A minibinder against threonyl-tRNA synthetase

The starting design was a 71-residue minibinder with three helices, set against threonyl-tRNA synthetase from Methylobacteriaceae. Structures and outcomes alike were computed, and nothing was measured.

Target: SMADREANITALFYFHGQPPASGPDTQQVVLEICRDEGLQQVIWVSRNFPEAELPARYEPIYQEGVRRHGEPVKDSRSEIVVWPGGHTLLAIRSVEGGRKRLIMIAIGDQYEKCSAAHEADVGHPATVHTSALLEATSP

Starting binder: MATPAERVLADAILDIIESNGPEFGRLLIAFARRPMTDRQIEVVIEGMEERNLPIHREPIRELREILEERR

The binder's first helix lay across the target's strands and adjoining loops, running from target H87 and G108 past V42 and W44 to T26. Its second helix covered target L12, Y14 and I33, and the third touched target G38 and L39.

Round one made the binder mutations D11→E + I13→L. D11 had only grazed target R68, while I13 rested on target L39. Adding the pair was predicted to tighten binding, and it became the running best. The longer E11 formed a salt bridge with R68, and L13 reached target V42 as well as L39, although binder I16 lost target W44. Either the charge pair or the wider hydrophobic contact could have helped.

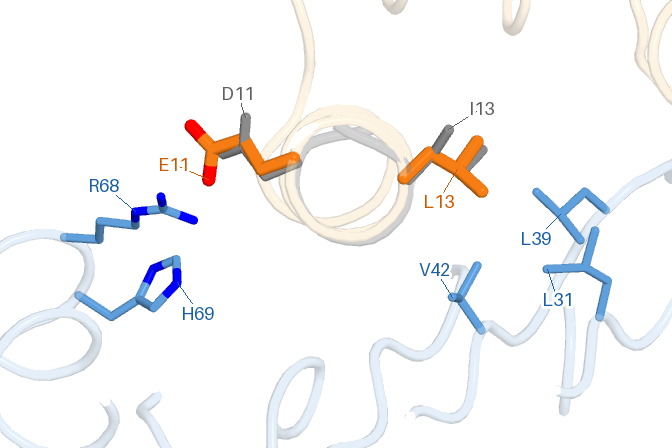
I13→L and D11→E near target L39, V42 and R68, with old side chains gray, new ones orange and target residues blue. The close-ups each come from a single predicted structure, whose polar contacts are dashed; only those that persist from model to model count as bonds in the text.

Round two tried A5→E + P35→N. A5 sat against target H87, G108 and D109, and P35 against target I33. Computed binding fell far below the running best. The pose shifted, E5 held no steady contact, N35 merely brushed target G38, and binder V8 and L9 lost some of their packing. A long acidic side chain probably fitted poorly beside D109, though N35 may have contributed.

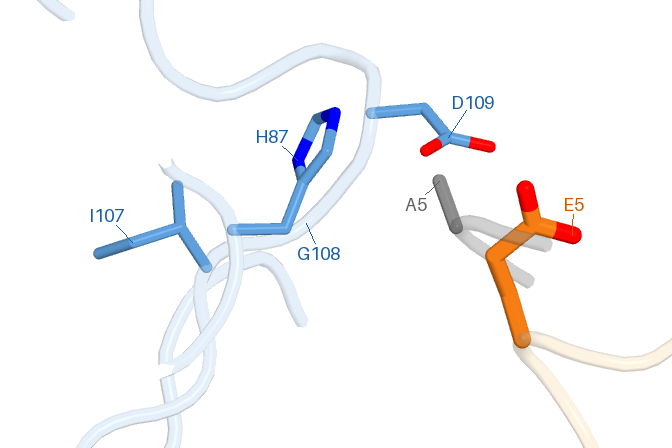
A5→E with target H87, I107, G108 and D109.

In round three, P4→S + R51→Y replaced a proline at the edge of target H87 and an arginine close to the like-charged target R68. The mutant's predicted binding was greatly diminished, and it could not be placed reliably. Removing a repulsion might have been expected to help, so the contacts did not explain this result.

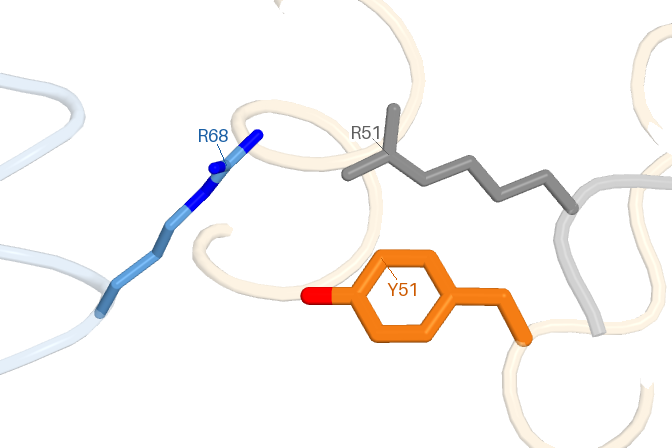
R51→Y beside target R68, laid onto the earlier design's pose.

Round four brought D15→N + I16→G. D15 made a salt bridge with target R68, and I16 lay on target V29. The modelled outcome was a severely destabilized complex, with no dependable pose. Glycine removed a hydrophobic side chain and tends to loosen helices, while asparagine gave up the charge. Either was a plausible cause.

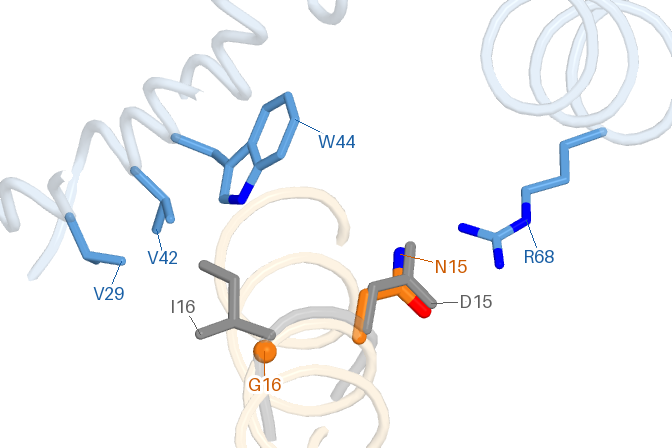
I16→G and D15→N on the earlier design's pose, with target V29, V42, W44 and R68.

Round five combined D15→Y + F24→L, changing the same aspartate and a phenylalanine that lay on target Y14 and V29. Against the running best, predicted binding was far weaker, and the binder's position was uncertain. A bulky neutral ring may have been a poor substitute for an acid near target R68, but its effect could not be separated from that of L24.

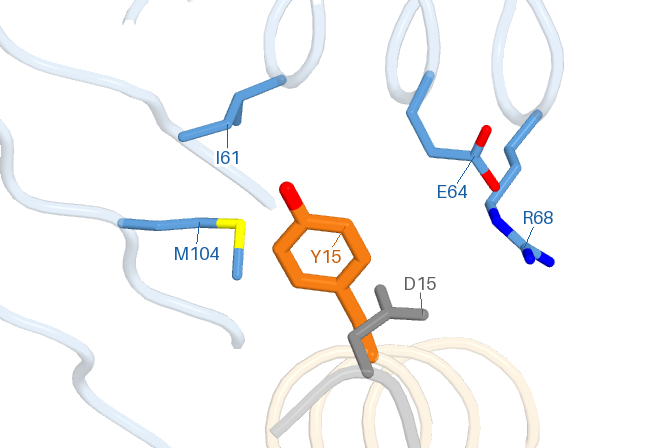
D15→Y among target I61, E64, R68 and M104.

Round six tested A5→F + L9→V. A5 fitted against target H87, G108 and D109, and L9 against target Q40, Q41, A106 and G108. Adding these mutations was expected to weaken binding sharply. No convincing pose emerged. Phenylalanine probably crowded the target loop, and the shorter, branched valine may have underfilled the leucine's site.

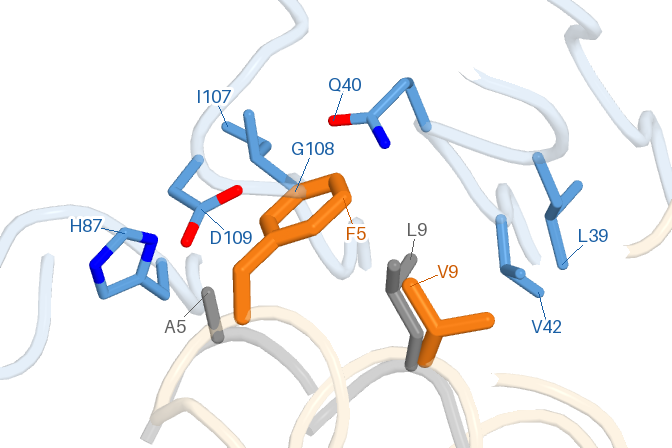
A5→F and L9→V on the earlier design's pose, with target Q40, H87, G108 and D109.

Round seven shortened two side chains with V8→A + F31→L. V8 touched target H87 and A106, and F31 spanned target L12, L31, I33 and L39. The result was a predicted gain in binding, and this variant became the running best. A8 kept H87, and the new leucine kept target L12 and L31. Meanwhile binder L9 reached target I107, E11 packed against target R68, and I16 regained target W44. Less bulk perhaps let the first helix settle more closely.

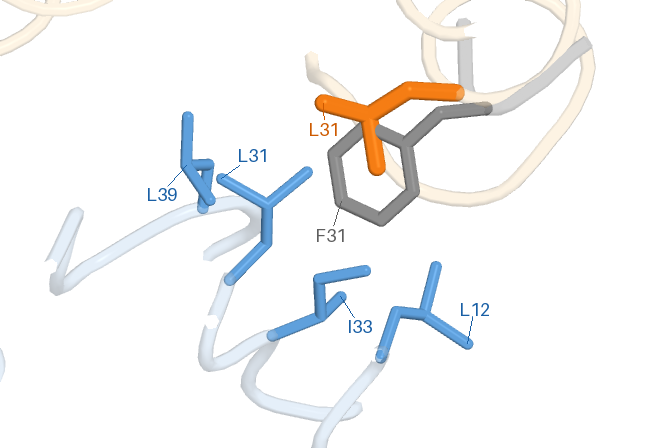
F31→L with target L12, L31, I33 and L39.

Round eight introduced L9→Y + E11→D + R51→Y. L9 nestled between target Q41 and A106 through G108, E11 paired with target R68, and R51 lay near that same arginine. Predicted binding was heavily diminished in this mutant, which had no reliable pose. Tyrosine may have been too large for the leucine's enclosed site, although Y51 had also appeared in an earlier loss.

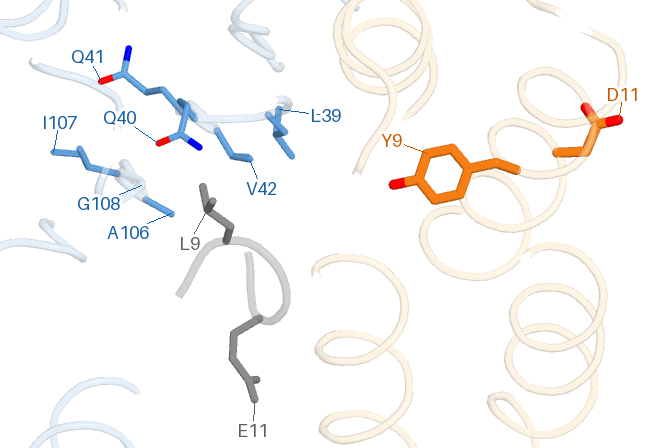
L9→Y and E11→D on the earlier design's pose, with target Q41, V42, A106 and I107.

Round nine made T3→H + A12→W. T3 lightly touched target D109, and A12 faced target V42. The outcome was a much less stable complex in the prediction. H3 packed against D109, and W12 spread across target V42, W44, M104 and A106. However, binder A8 lost target H87, L9 traded target Q41 and I107 for L39 and V42, and E6 came near the like-charged D109. The tryptophan probably displaced the helix despite its broad contact.

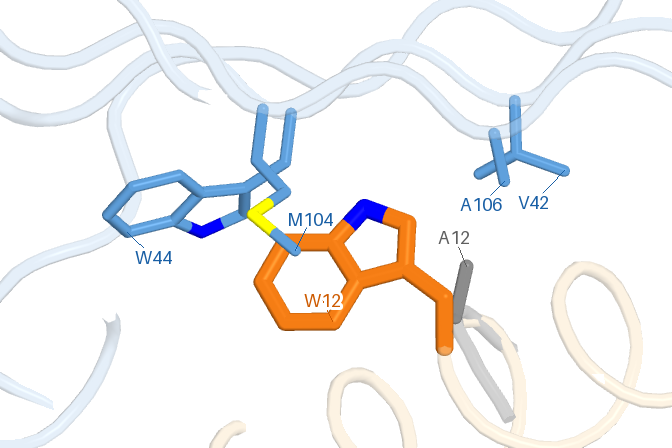
A12→W with target V42, W44, M104 and A106.

Round ten tried S19→E + L27→R + P35→G. S19 just reached target P24, L27 lay on target Y14, and P35 on target I33. Compared with the running best, computed binding was far stronger, and all three mutations were carried forward. E19 packed on P24 and hydrogen-bonded to target T26 and the backbone of D25 and T26, despite D25's negative charge. R27 stayed on Y14, and G35 formed a backbone hydrogen bond with target L39. Nearby, binder F24 gained target H16, L28 took over target L31, and binder L31 moved to Y14, while L13 lost L39. The new hydrogen bonds plausibly secured both sides of the site, though no mutation was tested alone.

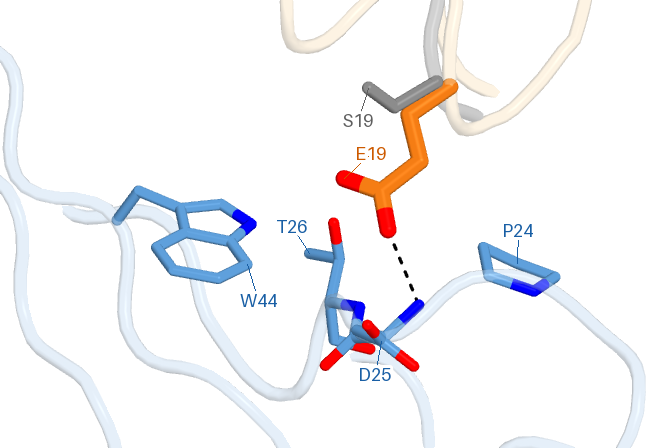
S19→E with target P24, D25, T26 and W44.

Round eleven exchanged hydrophobic residues with I16→M + L31→I. I16 covered target V29 and W44, and binder L31 touched target Y14. Adding them was predicted to make little difference, so the running best stood. M16 kept the same partners, and I31 moved onto target L31. Binder L13 regained target L39 as M36 lost it, and E19 and F24 lost some contact. Similar side chains apparently served about equally well.

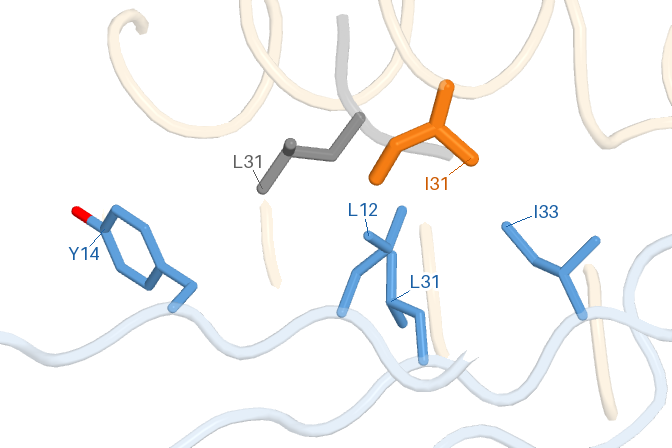
Binder L31→I with target L12, Y14, L31 and I33.

In round twelve came E11→D + N20→H. E11 paired with target R68, while N20 hydrogen-bonded to target H16 and T26 and packed on P24 and T26. Computed binding was about level with the running best, which was retained. D11 now managed the salt bridge, and H20 kept the P24 and T26 contacts without the bond to H16. Glutamate's extra length therefore seemed unnecessary in this setting.

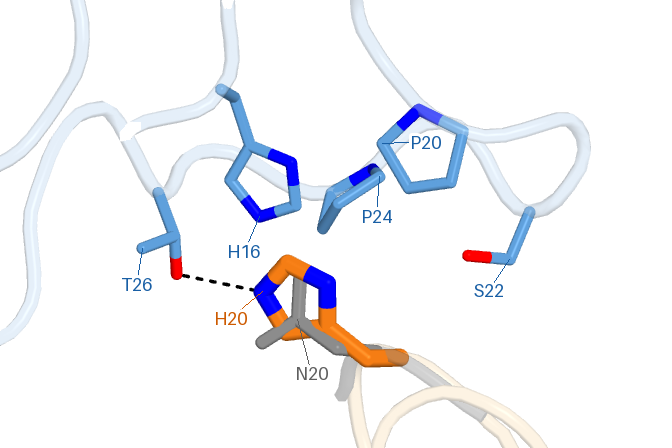
N20→H with target H16, P24 and T26.

Round thirteen combined D15→E + F24→G + A32→S. D15 paired with target R68, F24 covered target Y14, H16 and V29, and A32 skimmed target L31 and I33. The mutant's predicted binding was roughly preserved, leaving the running best in place. E15 gave up the salt bridge and approached the like-charged target E64, while G24 and S32 made no lasting contact. The contacts did not explain this tolerance, but neither that bridge nor the ring appeared essential here.

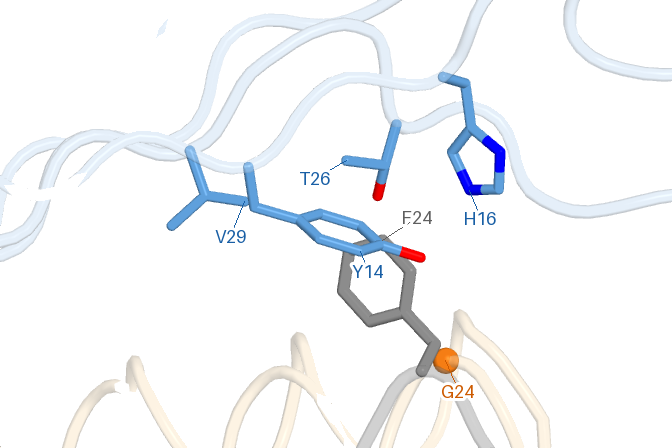
F24→G with target Y14, H16, T26 and V29.

Round fourteen tested L13→F + D15→L + R51→V. L13 rested on target V42, while D15 and R51 both lay by target R68. The predicted outcome was a greatly destabilized complex, without a trustworthy pose. F13 may have crowded the interface, or L15 may have suited its charged surroundings poorly. Replacing R51 again accompanied a large loss.

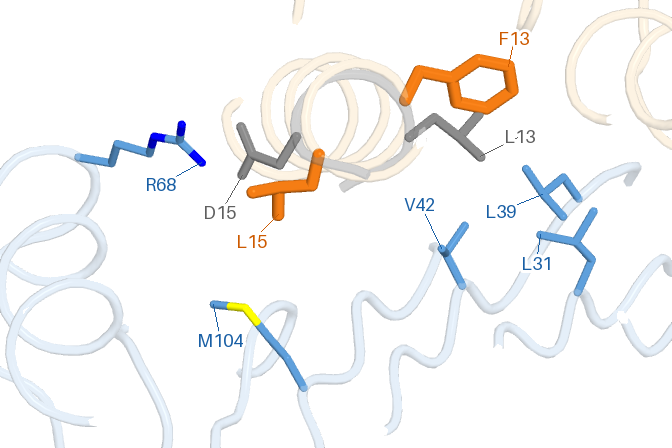
L13→F and D15→L on the earlier design's pose, with target L39, V42 and R68.

Round fifteen made E11→A + L31→H, at the glutamate paired with target R68 and the leucine touching target Y14. Modelled binding was about equivalent to the running best, which stayed. A11 only brushed R68, H31 grazed target I33, and binder L13 regained target L39. Both positions seemed to contribute little in this design.

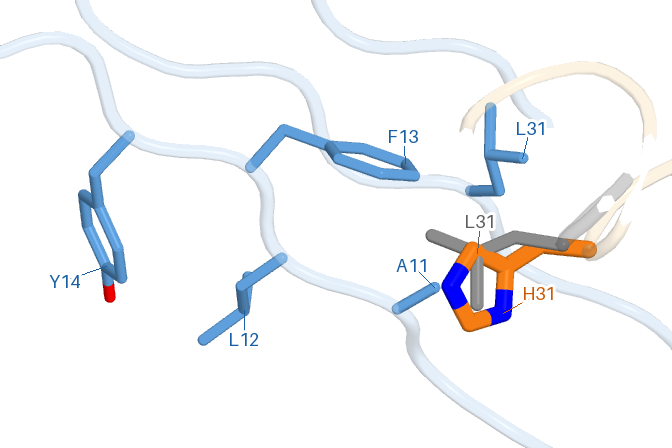
Binder L31→H with target L12, Y14 and L31.

Round sixteen tried T3→V + E11→Q. T3 lay at the fringe of target D109, and E11 made its salt bridge with target R68. Adding the pair was expected to leave binding much the same, and it was not kept. V3 packed against target H69, while Q11 lightly touched R68 and H69. Again, the charge at position 11 looked dispensable.

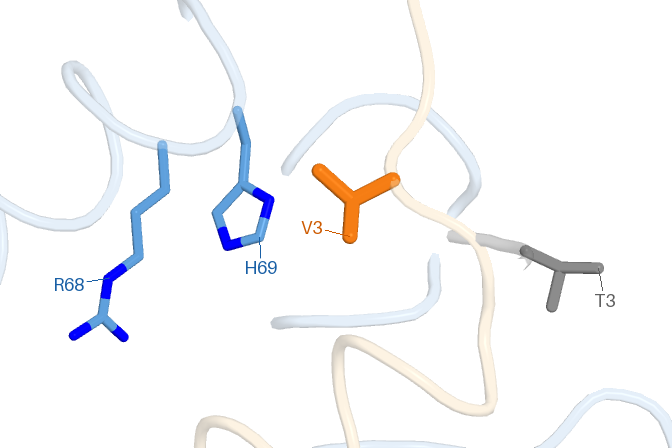
T3→V with target R68 and H69, the old binder laid onto the new pose.

Round seventeen introduced R27→L + L28→V. R27 lay on target Y14, and L28 on target L31. Predicted binding was on a par with the running best, which remained. L27 covered both target residues, V28 lost steady contact, and binder L31 shifted toward target I33 and L39. The helix seemed able to redistribute its packing, suggesting that R27 had not been the main source of round ten's gain.

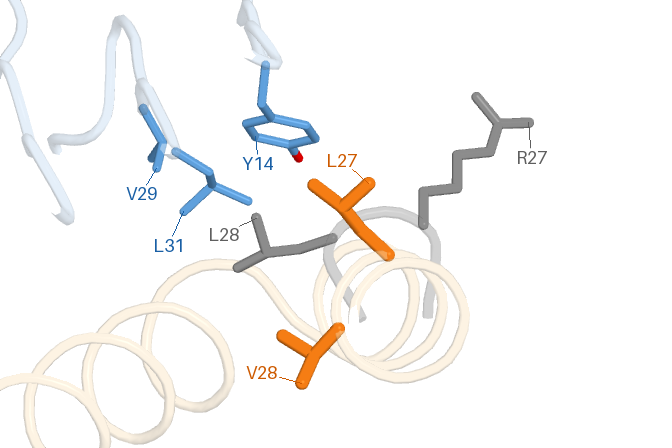
R27→L and L28→V with target Y14, V29 and L31.

The best design overall came from round ten and carried V8→A + D11→E + I13→L + S19→E + L27→R + F31→L + P35→G. It had a confidently modelled interface and was predicted to bind far better than the start.

Final binder: MATPAERALAEALLDIIEENGPEFGRRLIALARRGMTDRQIEVVIEGMEERNLPIHREPIRELREILEERR

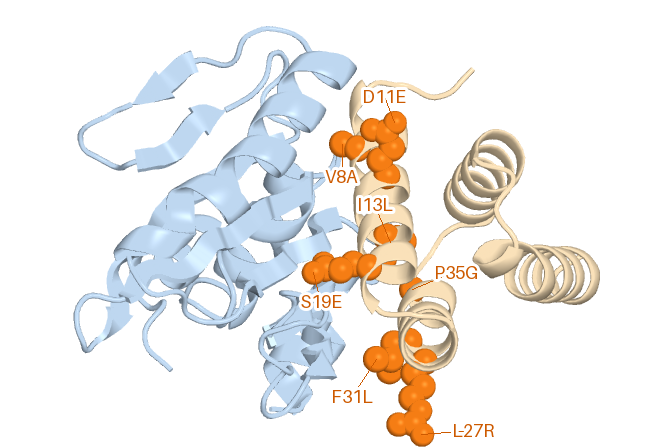
The final complex, with the target pale blue, the binder pale orange and the side chains that differ from the start as orange spheres.

Taken together, the predictions favored a close-fitting first helix. That meant alanines at binder positions 5, 8 and 12 against target H87, G108 and V42, leucines at 9 and 13, and isoleucine or methionine at 16 over target V29 and W44. They also favored hydrogen bonds from E19 and a polar residue at 20 to the target loop around T26, and from the backbone of G35 to target L39. Position 11 and the second helix's side chains at 24, 27, 28 and 31 were more forgiving.

The changes to avoid were added bulk at binder positions 5, 9, 12 or 13, a shortened side chain at 9, glycine at 16, a neutral residue in place of the acid at 15, and replacement of R51. Each accompanied large predicted losses, but always alongside other mutations, so its individual cost remained an inference.